Student: The target is invasion associated locus B (IalB) protein from Hyphomicrobiales.

Target sequence: MKSSVIAACAIFLTSCAVAQAQPVKLNSFGAWGVYSYKNDGRDTCYILSIPTTMKPDHVDHGDNFFLVAPPPRSSSGYVPQAIMGYDLEPGSTLTATVGDKAFTLAPQGRAAWTRREVRDAELVAAMKAGATMTLNARSRRGTETIYSFSLKGMTAALKGAARCAR

Starting minibinder: QSLKEQLDAGDPSGINLLLKSENKMRTAKDPDEFSEALNQMIDYLNAGDLEKAQKVFEEFKKSQ

The two are predicted to dock like this:
């Protein structure tokens, strides 16, 4: 009686396609994270921290960040920047204080920068030498806010970010 | 998912788009145009909508 049964083992290779997010956080050092992004085909690294305290306590501050990133063009140095969780009062002045040194930042919408490259370098140097930075700001609605940032690990983080330029 | 929640999950994609876009938008002659575009992008990014944030940036570039 005829019956050649070829047992075809259908091997179902279920490929678990692991959706691999591009590694975008490189490291962290104390309170500072090191991150990367593509800018005109080149890797660019920056450091970022969030406040350790936010005043006043009874207000929704949203998400607030302080960043130190390379400049957008072929100028030298790193650019410190605040990004707030709210609209800043137009024409107001933010103050970043590290020890006995104070630096003014100018608001544009929810972000703020120093007005000059030499002040960027001085603020970054003060941050590398300090332990805590206090940021004073004013919202468009008239709330005066105060943020503390730990500077622990900031120098190591910035060295880590500089390695992207190699 | 807000920008902070994205960062806590290890995803700085929103911050990355913002920094990339700032490099182009800071060339605007009108600071109000820059401020408005930046705020709109941050609002979309805090809502987790990178596509709409990207669209704000693309429309800003066309207007220049």
């Amino acid at each position: 009686m005829k019956s050649s049964v070829i047992a075809a083992c259908a091997i179902f290779l279920t490929s678990c396609a692991v959706a691999q997010a591009q590694p975008v956080k490189l490291n962290s050092f104390g309170a500072w994270g090191v991150y990367s992004y593509k800018n005109d085909g080149r890797d660019t690294c920056y450091i970022l921290s969030i406040p350790t305290t936010m005043k006043p306590d009874h207000v929704d501050h949203g998400d607030n960040f302080f960043l130190v990133a390379p400049p957008p063009r072929s100028s030298s140095g790193y650019v410190p920047q605040a990004i707030m969780g709210y609209d800043l009062e137009p024409g107001s002045t933010l103050t970043a204080t590290v020890g006995d040194k104070a630096f003014t930042l100018a608001p544009q919408g929810r972000a703020a920068w120093t007005r000059r490259e030499v002040r960027d370098a001085e603020l970054v140097a003060a941050m590398k030498a300090g332990a805590t930075m206090t940021l004073n700001a004013r919202s468009r609605r008239g709330t005066e806010t105060i943020y503390s940032f730990s500077l622990k690990g900031m120098t190591a983080a910035l060295k880590g970010a500089a390695r992207c330029a190699r | 998912q807000s920008l902070k929640e994205q960062l806590d999950a290890g995803d700085p994609s929103g911050i990355n788009l913002l920094l990339k876009s700032e490099n182009k938008m800071r060339t605007a002659k009108d600071p109000d145009e820059f401020s408005e575009a930046l705020n709109q992008m941050i609002d979309y990014l805090n809502a987790g909508d990178l596509e709409k944030a990207q669209k704000v940036f693309e429309e800003f570039k066309k207007s220049q």

Tutor: All structures and binding effects here are computed, not measured.

Student: Is predicted binding up, down or flat after K4R+N16H+S35N?

Tutor: Down, sharply. The binder's Asn16 hydrogen-bonds to the target's Tyr46 and Ser36 backbone, whereas histidine only rests against Pro23 and Tyr37. Binder Asn35 lacks serine's bond to the target's Gly109 backbone, and Arg4 trades the target's Phe65 for Ile50. The lost hydrogen bonds may matter, but no single substitution can be blamed.

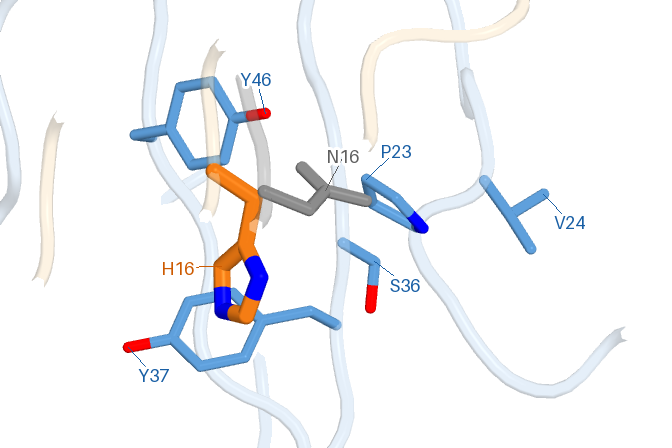
N16H beside target Pro23, Val24, Ser36, Tyr37 and Tyr46, with the old side chain gray, the new one orange and target residues blue. Dashes in these pictures mark polar contacts in a single prediction; the discussion ignores those that don't recur across predictions.

Student: Is K4N+N16V+R26W predicted to improve on the parent sequence?

Tutor: No, it is a big step backward, with no reliable placement on the target. In the parent, binder Lys4 lies against target Asp63 and Phe65, and Arg26 against target Trp113. Valine's side chain cannot make Asn16's hydrogen bonds, though the other substitutions could also contribute.

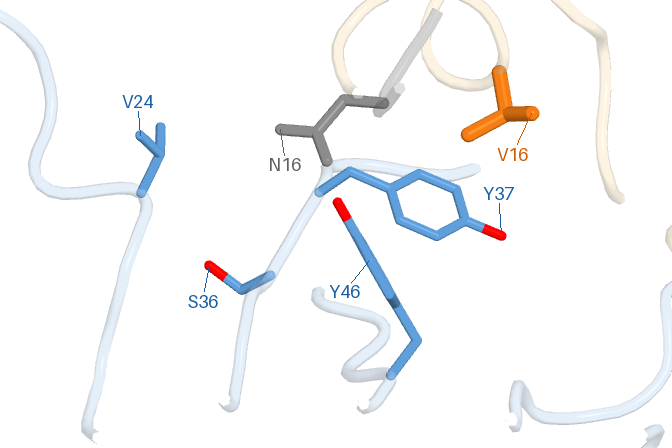
N16V laid onto the parent's pose, near target Val24, Ser36, Tyr37 and Tyr46.

Student: Would the F34Y mutant be expected to lose grip?

Tutor: Yes, its predicted grip loosens greatly. Phe34, in the binder's third helix, packs against target Gln108 and Trp113, and tyrosine keeps only Gln108. The sole chemical difference is a hydroxyl, so I infer that this spot suits a nonpolar ring without extra length.

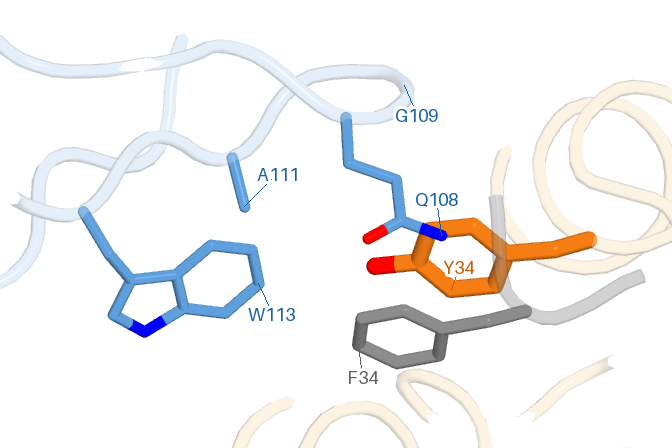
F34Y with target Gln108, Gly109, Ala111 and Trp113.

Student: Does S35K look favourable or unfavourable for binding?

Tutor: Strongly unfavourable in the prediction, which finds no convincing bound arrangement. Binder Ser35 hydrogen-bonds to the backbone of Gly109 in a target loop. A long, charged lysine probably cannot reproduce that close approach.

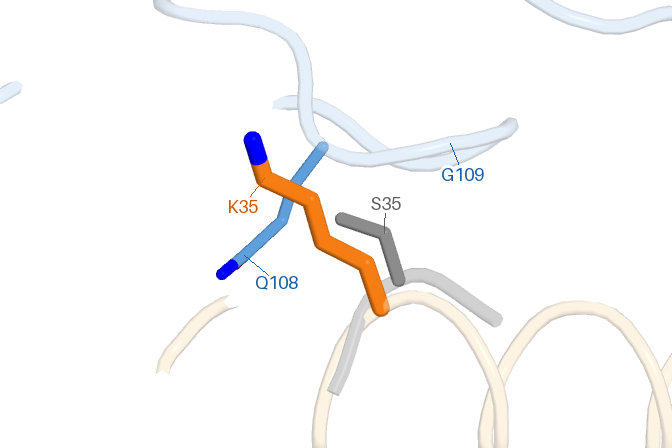
S35K with target Gln108 and Gly109.

Student: How does L7M+L19Q+N39D compare with the parent sequence?

Tutor: It probably underperforms badly, and its modelled position is unreliable. In the parent, binder Leu7 fits against target Tyr35, Leu48 and Phe65, and Leu19 against Tyr37, Tyr46 and Leu67. Glutamine brings polarity to that greasy surface, while aspartate puts a negative charge where binder Asn39 bonds to target Asp87. Either could hurt.

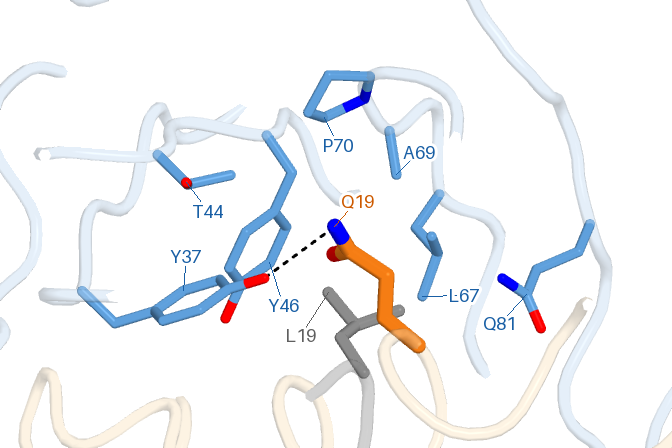
L19Q with target Tyr37, Thr44, Tyr46, Leu67, Ala69, Pro70 and Gln81.

Student: Hypothetically, would M25G make binding worse or better?

Tutor: Much worse, by prediction. Met25, in the binder's second helix, has no stable target contact, and glycine just grazes target Gln108 and Trp113. Binder Arg26 actually gains hydrogen bonds to target Thr114, so the contacts don't explain the drop.

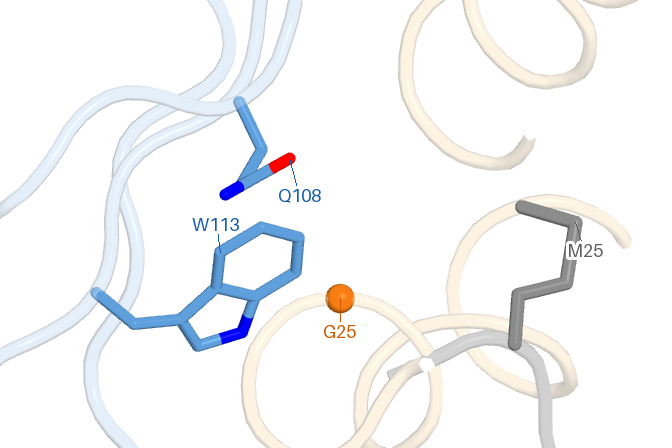
M25G near target Gln108 and Trp113, with the old binder laid onto the new pose.

Student: Which way does predicted binding move after N16H+E22Q+N39F?

Tutor: Far down, with no trustworthy pose. Each replaced binder residue makes hydrogen bonds in the parent: Asn16 to target Ser36 and Tyr46, Glu22 to Gln81, and Asn39 to Asp87 and the Arg110 backbone. Phenylalanine cannot supply such bonds, but its share of the loss is unknown.

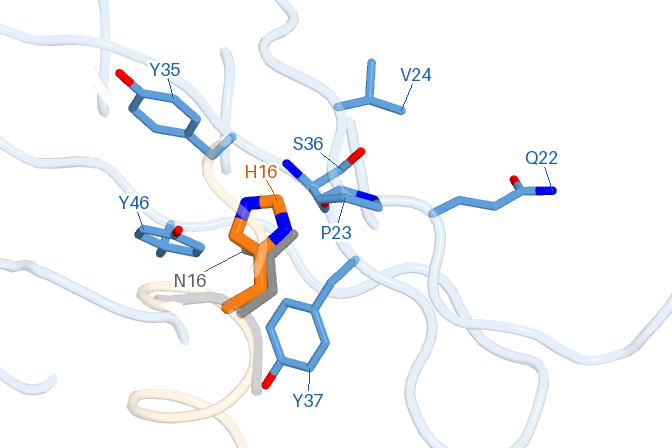
N16H with target Gln22, Pro23, Val24, Tyr35, Ser36, Tyr37 and Tyr46.

Student: Would L3R be a predicted improvement?

Tutor: No, a major setback, and the binder no longer docks convincingly. Leu3, in its first helix, covers target Phe65. Swapping in a charged side chain presumably spoils that hydrophobic packing.

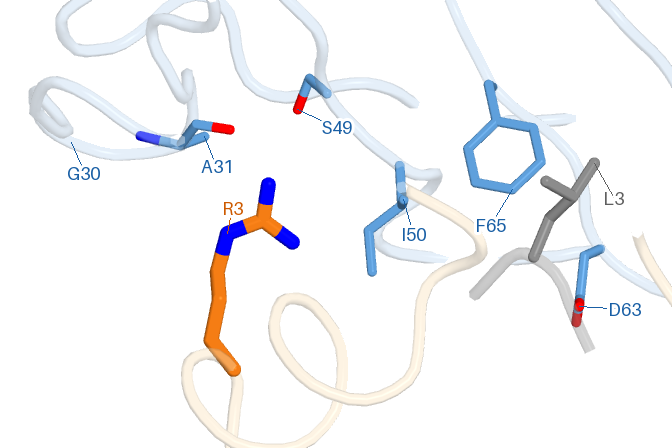
L3R laid onto the parent's pose, near target Gly30, Ala31, Ser49, Ile50, Asp63 and Phe65.

Student: If the I42F mutant were made, would it lose grip?

Tutor: Yes, its grip is expected to loosen. Binder Ile42 leans on target Arg110. Phenylalanine keeps that contact and reaches Ile83 too, while binder Asn39 loses touch with target Gly109. The ring may be too bulky here, and touching more of the target evidently needn't help.

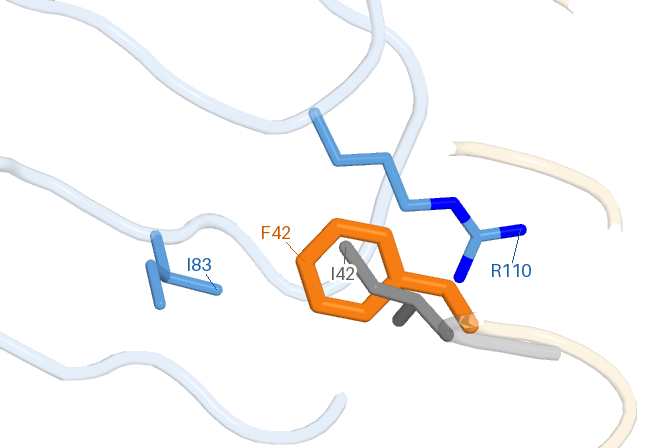
I42F with target Ile83 and Arg110.

Student: Is E22M predicted to be favourable or unfavourable?

Tutor: Favourable. Glu22, in the binder's second helix, hydrogen-bonds to target Gln81 and touches Trp113. Methionine gives up the bond but packs against Gln81, Ile83, Ala111 and Trp113, and binder Leu18 now meets Ile83 as well. This largely nonpolar patch probably prefers a flexible hydrophobic chain to a charge. E22M joins the parent sequence.

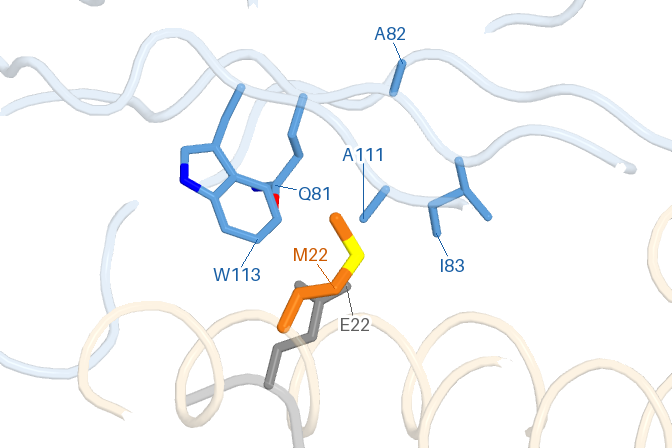
E22M with target Gln81, Ala82, Ile83, Ala111 and Trp113.

Student: How does E36K fare against this new parent?

Tutor: It probably matches it. Neither glutamate nor lysine at binder position 36 makes a lasting target contact, which may be why reversing the charge matters so little. The parent keeps Glu36.

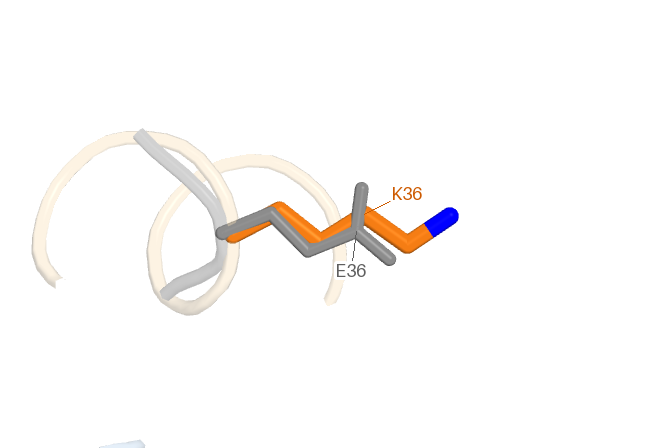
E36K, with no target residue close enough to be drawn.

Student: Would L19T+D32E+S35W make modelled binding worse or better?

Tutor: Far worse. Binder Thr19 gains a hydrogen bond to target Tyr46 but loses leucine's contact with Ala69. Trp35 packs on target Gln108 and Gly109 without the bond serine now makes to Gln108, and position 32 goes from marginal contact to nothing steady. Binder Leu7 also leaves target Leu48 and Phe65, suggesting a disturbance well beyond the substituted sites.

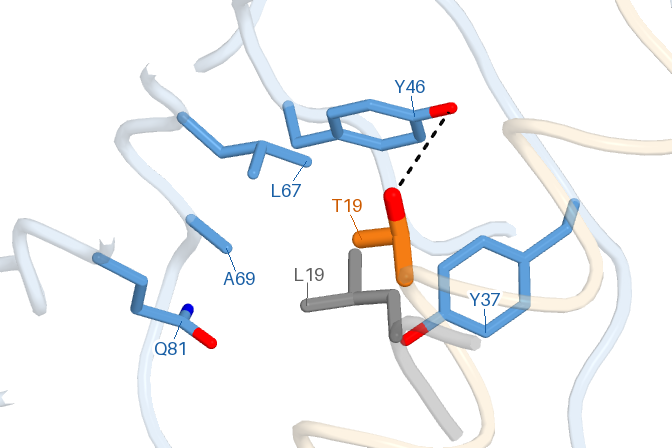
L19T with target Tyr37, Tyr46, Leu67, Ala69 and Gln81.

Student: Up, down or flat for predicted binding with S2V+L19M+R26F?

Tutor: Down. Binder Met19 keeps leucine's partners, and Val2 bonds to target Asp63 through its backbone in place of serine's bond. Phe26 exchanges arginine's contact with target Trp113 for Pro72, while binder Lys4 stops packing on target Asp63 and Phe65. Those losses are plausible causes, though the substitutions can't be separated.

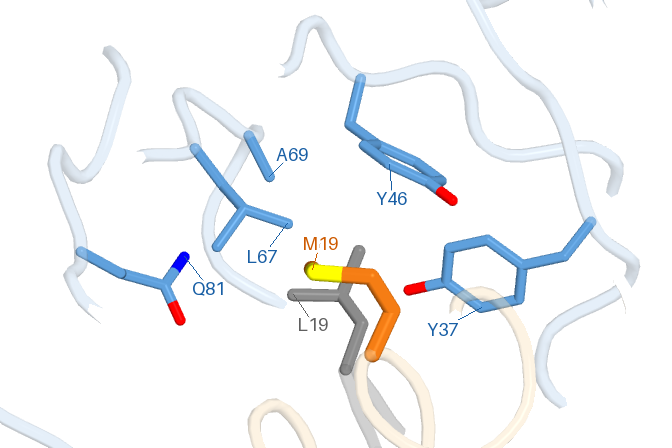
L19M with target Tyr37, Tyr46, Leu67, Ala69 and Gln81.

Student: Is G10A expected to be an improvement?

Tutor: No, a step backward. Binder Gly10 only brushes target Val24 and Lys25, and alanine makes no steady contact, so the interface explains little. It lies in the loop between the first and second helices, which may need a backbone shape that glycine adopts more easily.

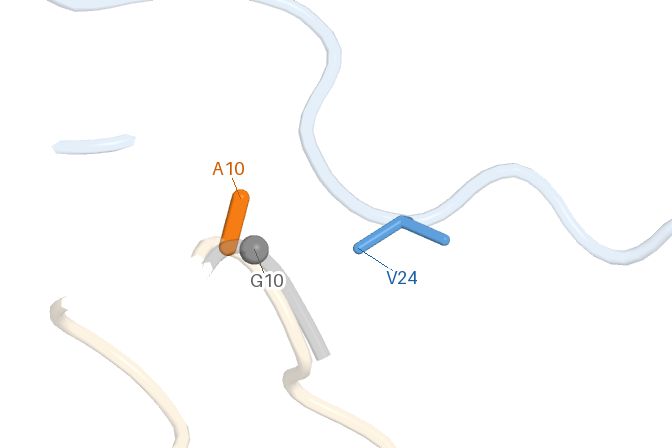
G10A near target Val24.

Student: Would K4H+P12M+I15V lose its hold on the target?

Tutor: Yes, its computed hold weakens a great deal. Binder His4 lacks lysine's contact with target Phe65. Binder Pro12 nestles against target Pro23, Val24 and Tyr35, but methionine retains only Tyr35. Val15 keeps isoleucine's partners with a smaller side chain. Together they seem to thin the hydrophobic packing.

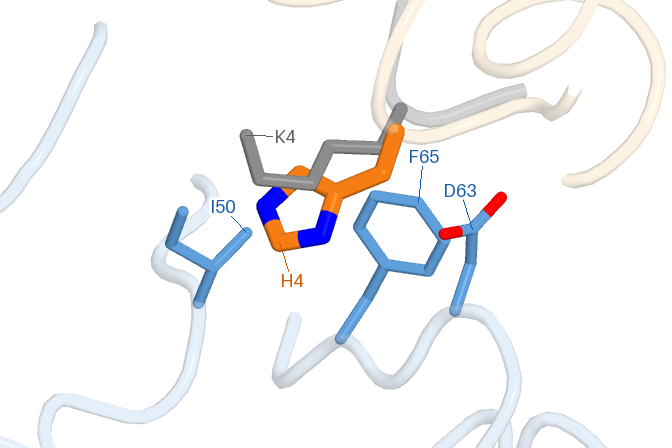
K4H with target Ile50, Asp63 and Phe65.

Student: Favourable or unfavourable: what is predicted for I15M+N16S+K20E?

Tutor: Favourable. Binder Met15 keeps isoleucine's contacts with target Tyr46, Leu48 and Phe65 and extends to Leu67. Ser16 loses asparagine's bond to the target's Ser36 backbone, but preserves the one to Tyr46 and touches Pro23. Glu20 rests on target Tyr37 as lysine did, and binder Lys24 gains a salt bridge to target Asp40. Fuller hydrophobic packing may help, but the credit belongs to the set, and all three enter the parent sequence.

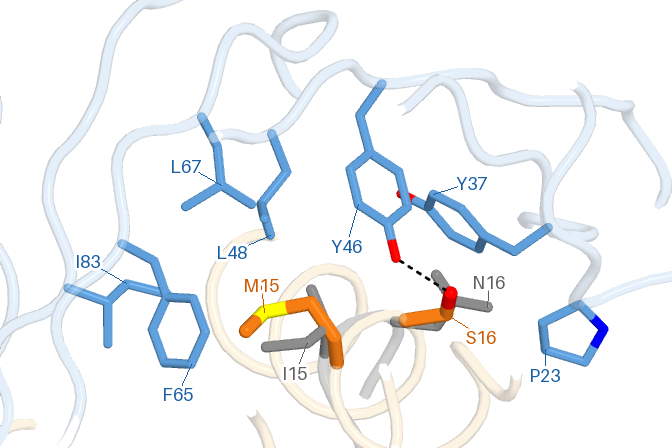
I15M+N16S with target Pro23, Tyr37, Tyr46, Leu48, Phe65, Leu67 and Ile83.

Student: How does L7V+P12Y+D43W measure up to the updated parent?

Tutor: It probably falls far short, and no dependable complex emerges. Valine shortens binder Leu7, which reaches target Tyr35, Leu48 and Phe65. Tyrosine is much bulkier than Pro12, and tryptophan cannot form binder Asp43's salt bridge to target Arg110. Any of these might be responsible.

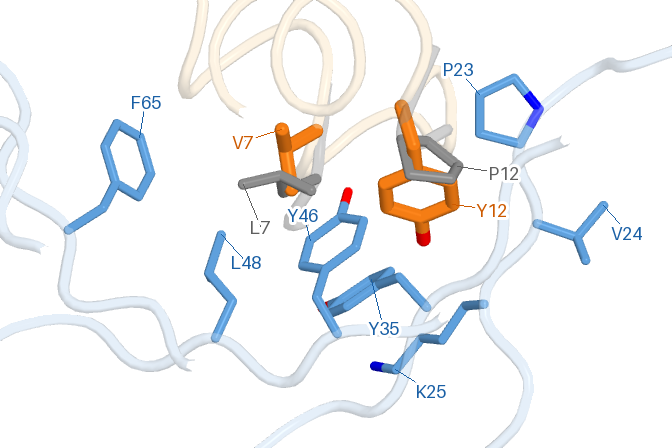
P12Y+L7V with target Pro23, Val24, Lys25, Tyr35, Tyr46, Leu48 and Phe65.

Student: In theory, would S16N+L19I+N39D bind worse or better?

Tutor: Much worse, as modelled. Binder Asp39 gains a salt bridge to target Arg110, but replaces asparagine's hydrogen bond to Asp87 with like charges close together. Binder Ile19 loses target Tyr37 and Ala69 while gaining Leu67, and Asn16 still bonds to target Tyr46. Repulsion and poorer packing are both candidates.

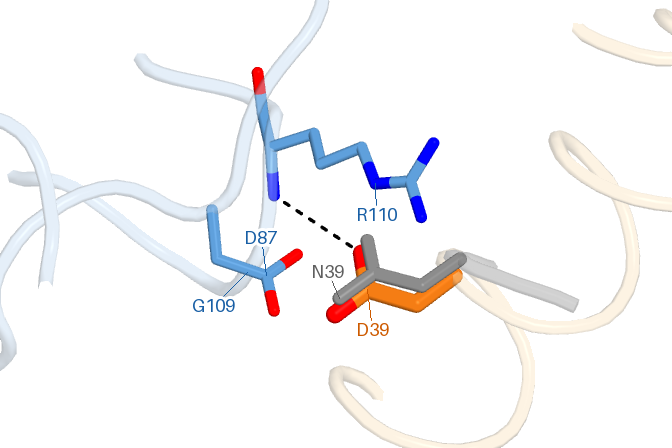
N39D with target Asp87, Gly109 and Arg110.

Student: And M25G on the present parent: is predicted binding up, down or flat?

Tutor: Up, so it is carried forward. Again binder Met25 has no stable contact and glycine hardly touches target Trp113. Binder Met22 regains packing on target Gln81 and Ala111, which it had lost with I15M+N16S+K20E, and Arg26 bonds to the target's Thr114 backbone. Removing the side chain may let Met22 settle in. The same substitution fares far worse in the starting sequence, which has Glu22, so its effect depends on the background, although the other differences could matter too.

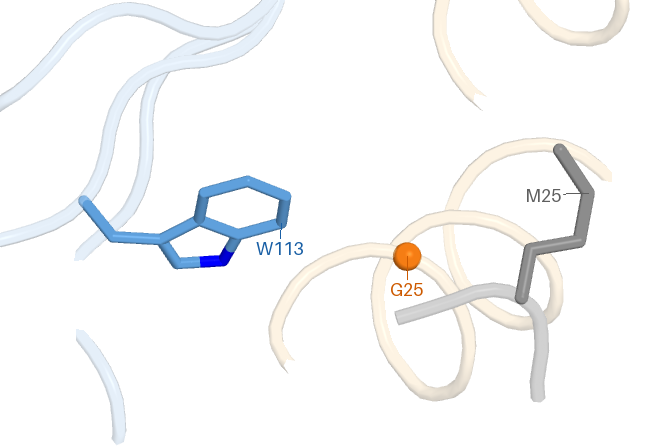
M25G near target Trp113.

Student: Which design is best overall?

Tutor: That mutant, which carries I15M+N16S+K20E+E22M+M25G. Its predicted binding is far better than the start's, and its interface is modelled with confidence.

Final sequence: QSLKEQLDAGDPSGMSLLLESMNKGRTAKDPDEFSEALNQMIDYLNAGDLEKAQKVFEEFKKSQ

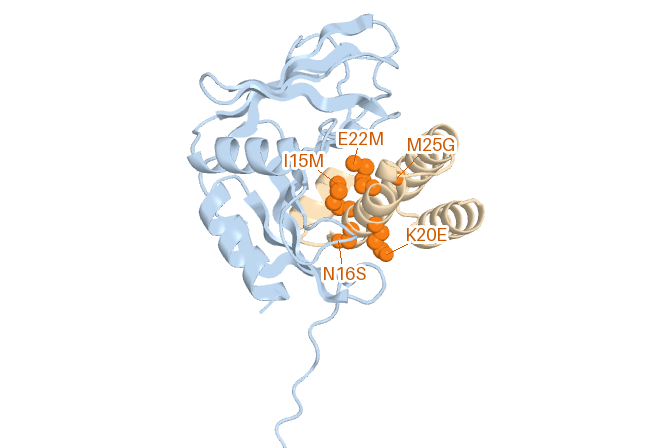
The final complex, with the target pale blue, the binder pale orange and side chains that differ from the start as orange spheres.

Student: What does this target want from a binder?

Tutor: The predictions favor hydrophobic cover for the target's Tyr35, Tyr37, Tyr46, Leu48, Phe65 and Leu67, supplied by binder Leu3, Leu7, Pro12, Met15 and Leu19, with Lys4 also lying across Phe65. The patch around target Ile83, Ala111 and Trp113 suits a flexible nonpolar residue at binder position 22 and phenylalanine at 34, while isoleucine at 42 fits against target Arg110.

Around this packing, they favor compact, neutral hydrogen-bonding residues: binder Ser16 for target Tyr46, Ser35 for Gln108 and Gly109, and Asn39 for Asp87 and Arg110. In the final model, binder Lys24 and Arg26 add salt bridges to target Asp40 and Asp120. The support for several of these choices comes only from contacts and combined substitutions.

Single substitutions argue against arginine at binder position 3, alanine at 10, tyrosine at 34, lysine at 35 and phenylalanine at 42. Less directly, the predictions discourage replacing Leu19 or putting an acid at 39 beside target Asp87. Glycine at 25 is favored only in the improved background, so judge it together with its neighbours.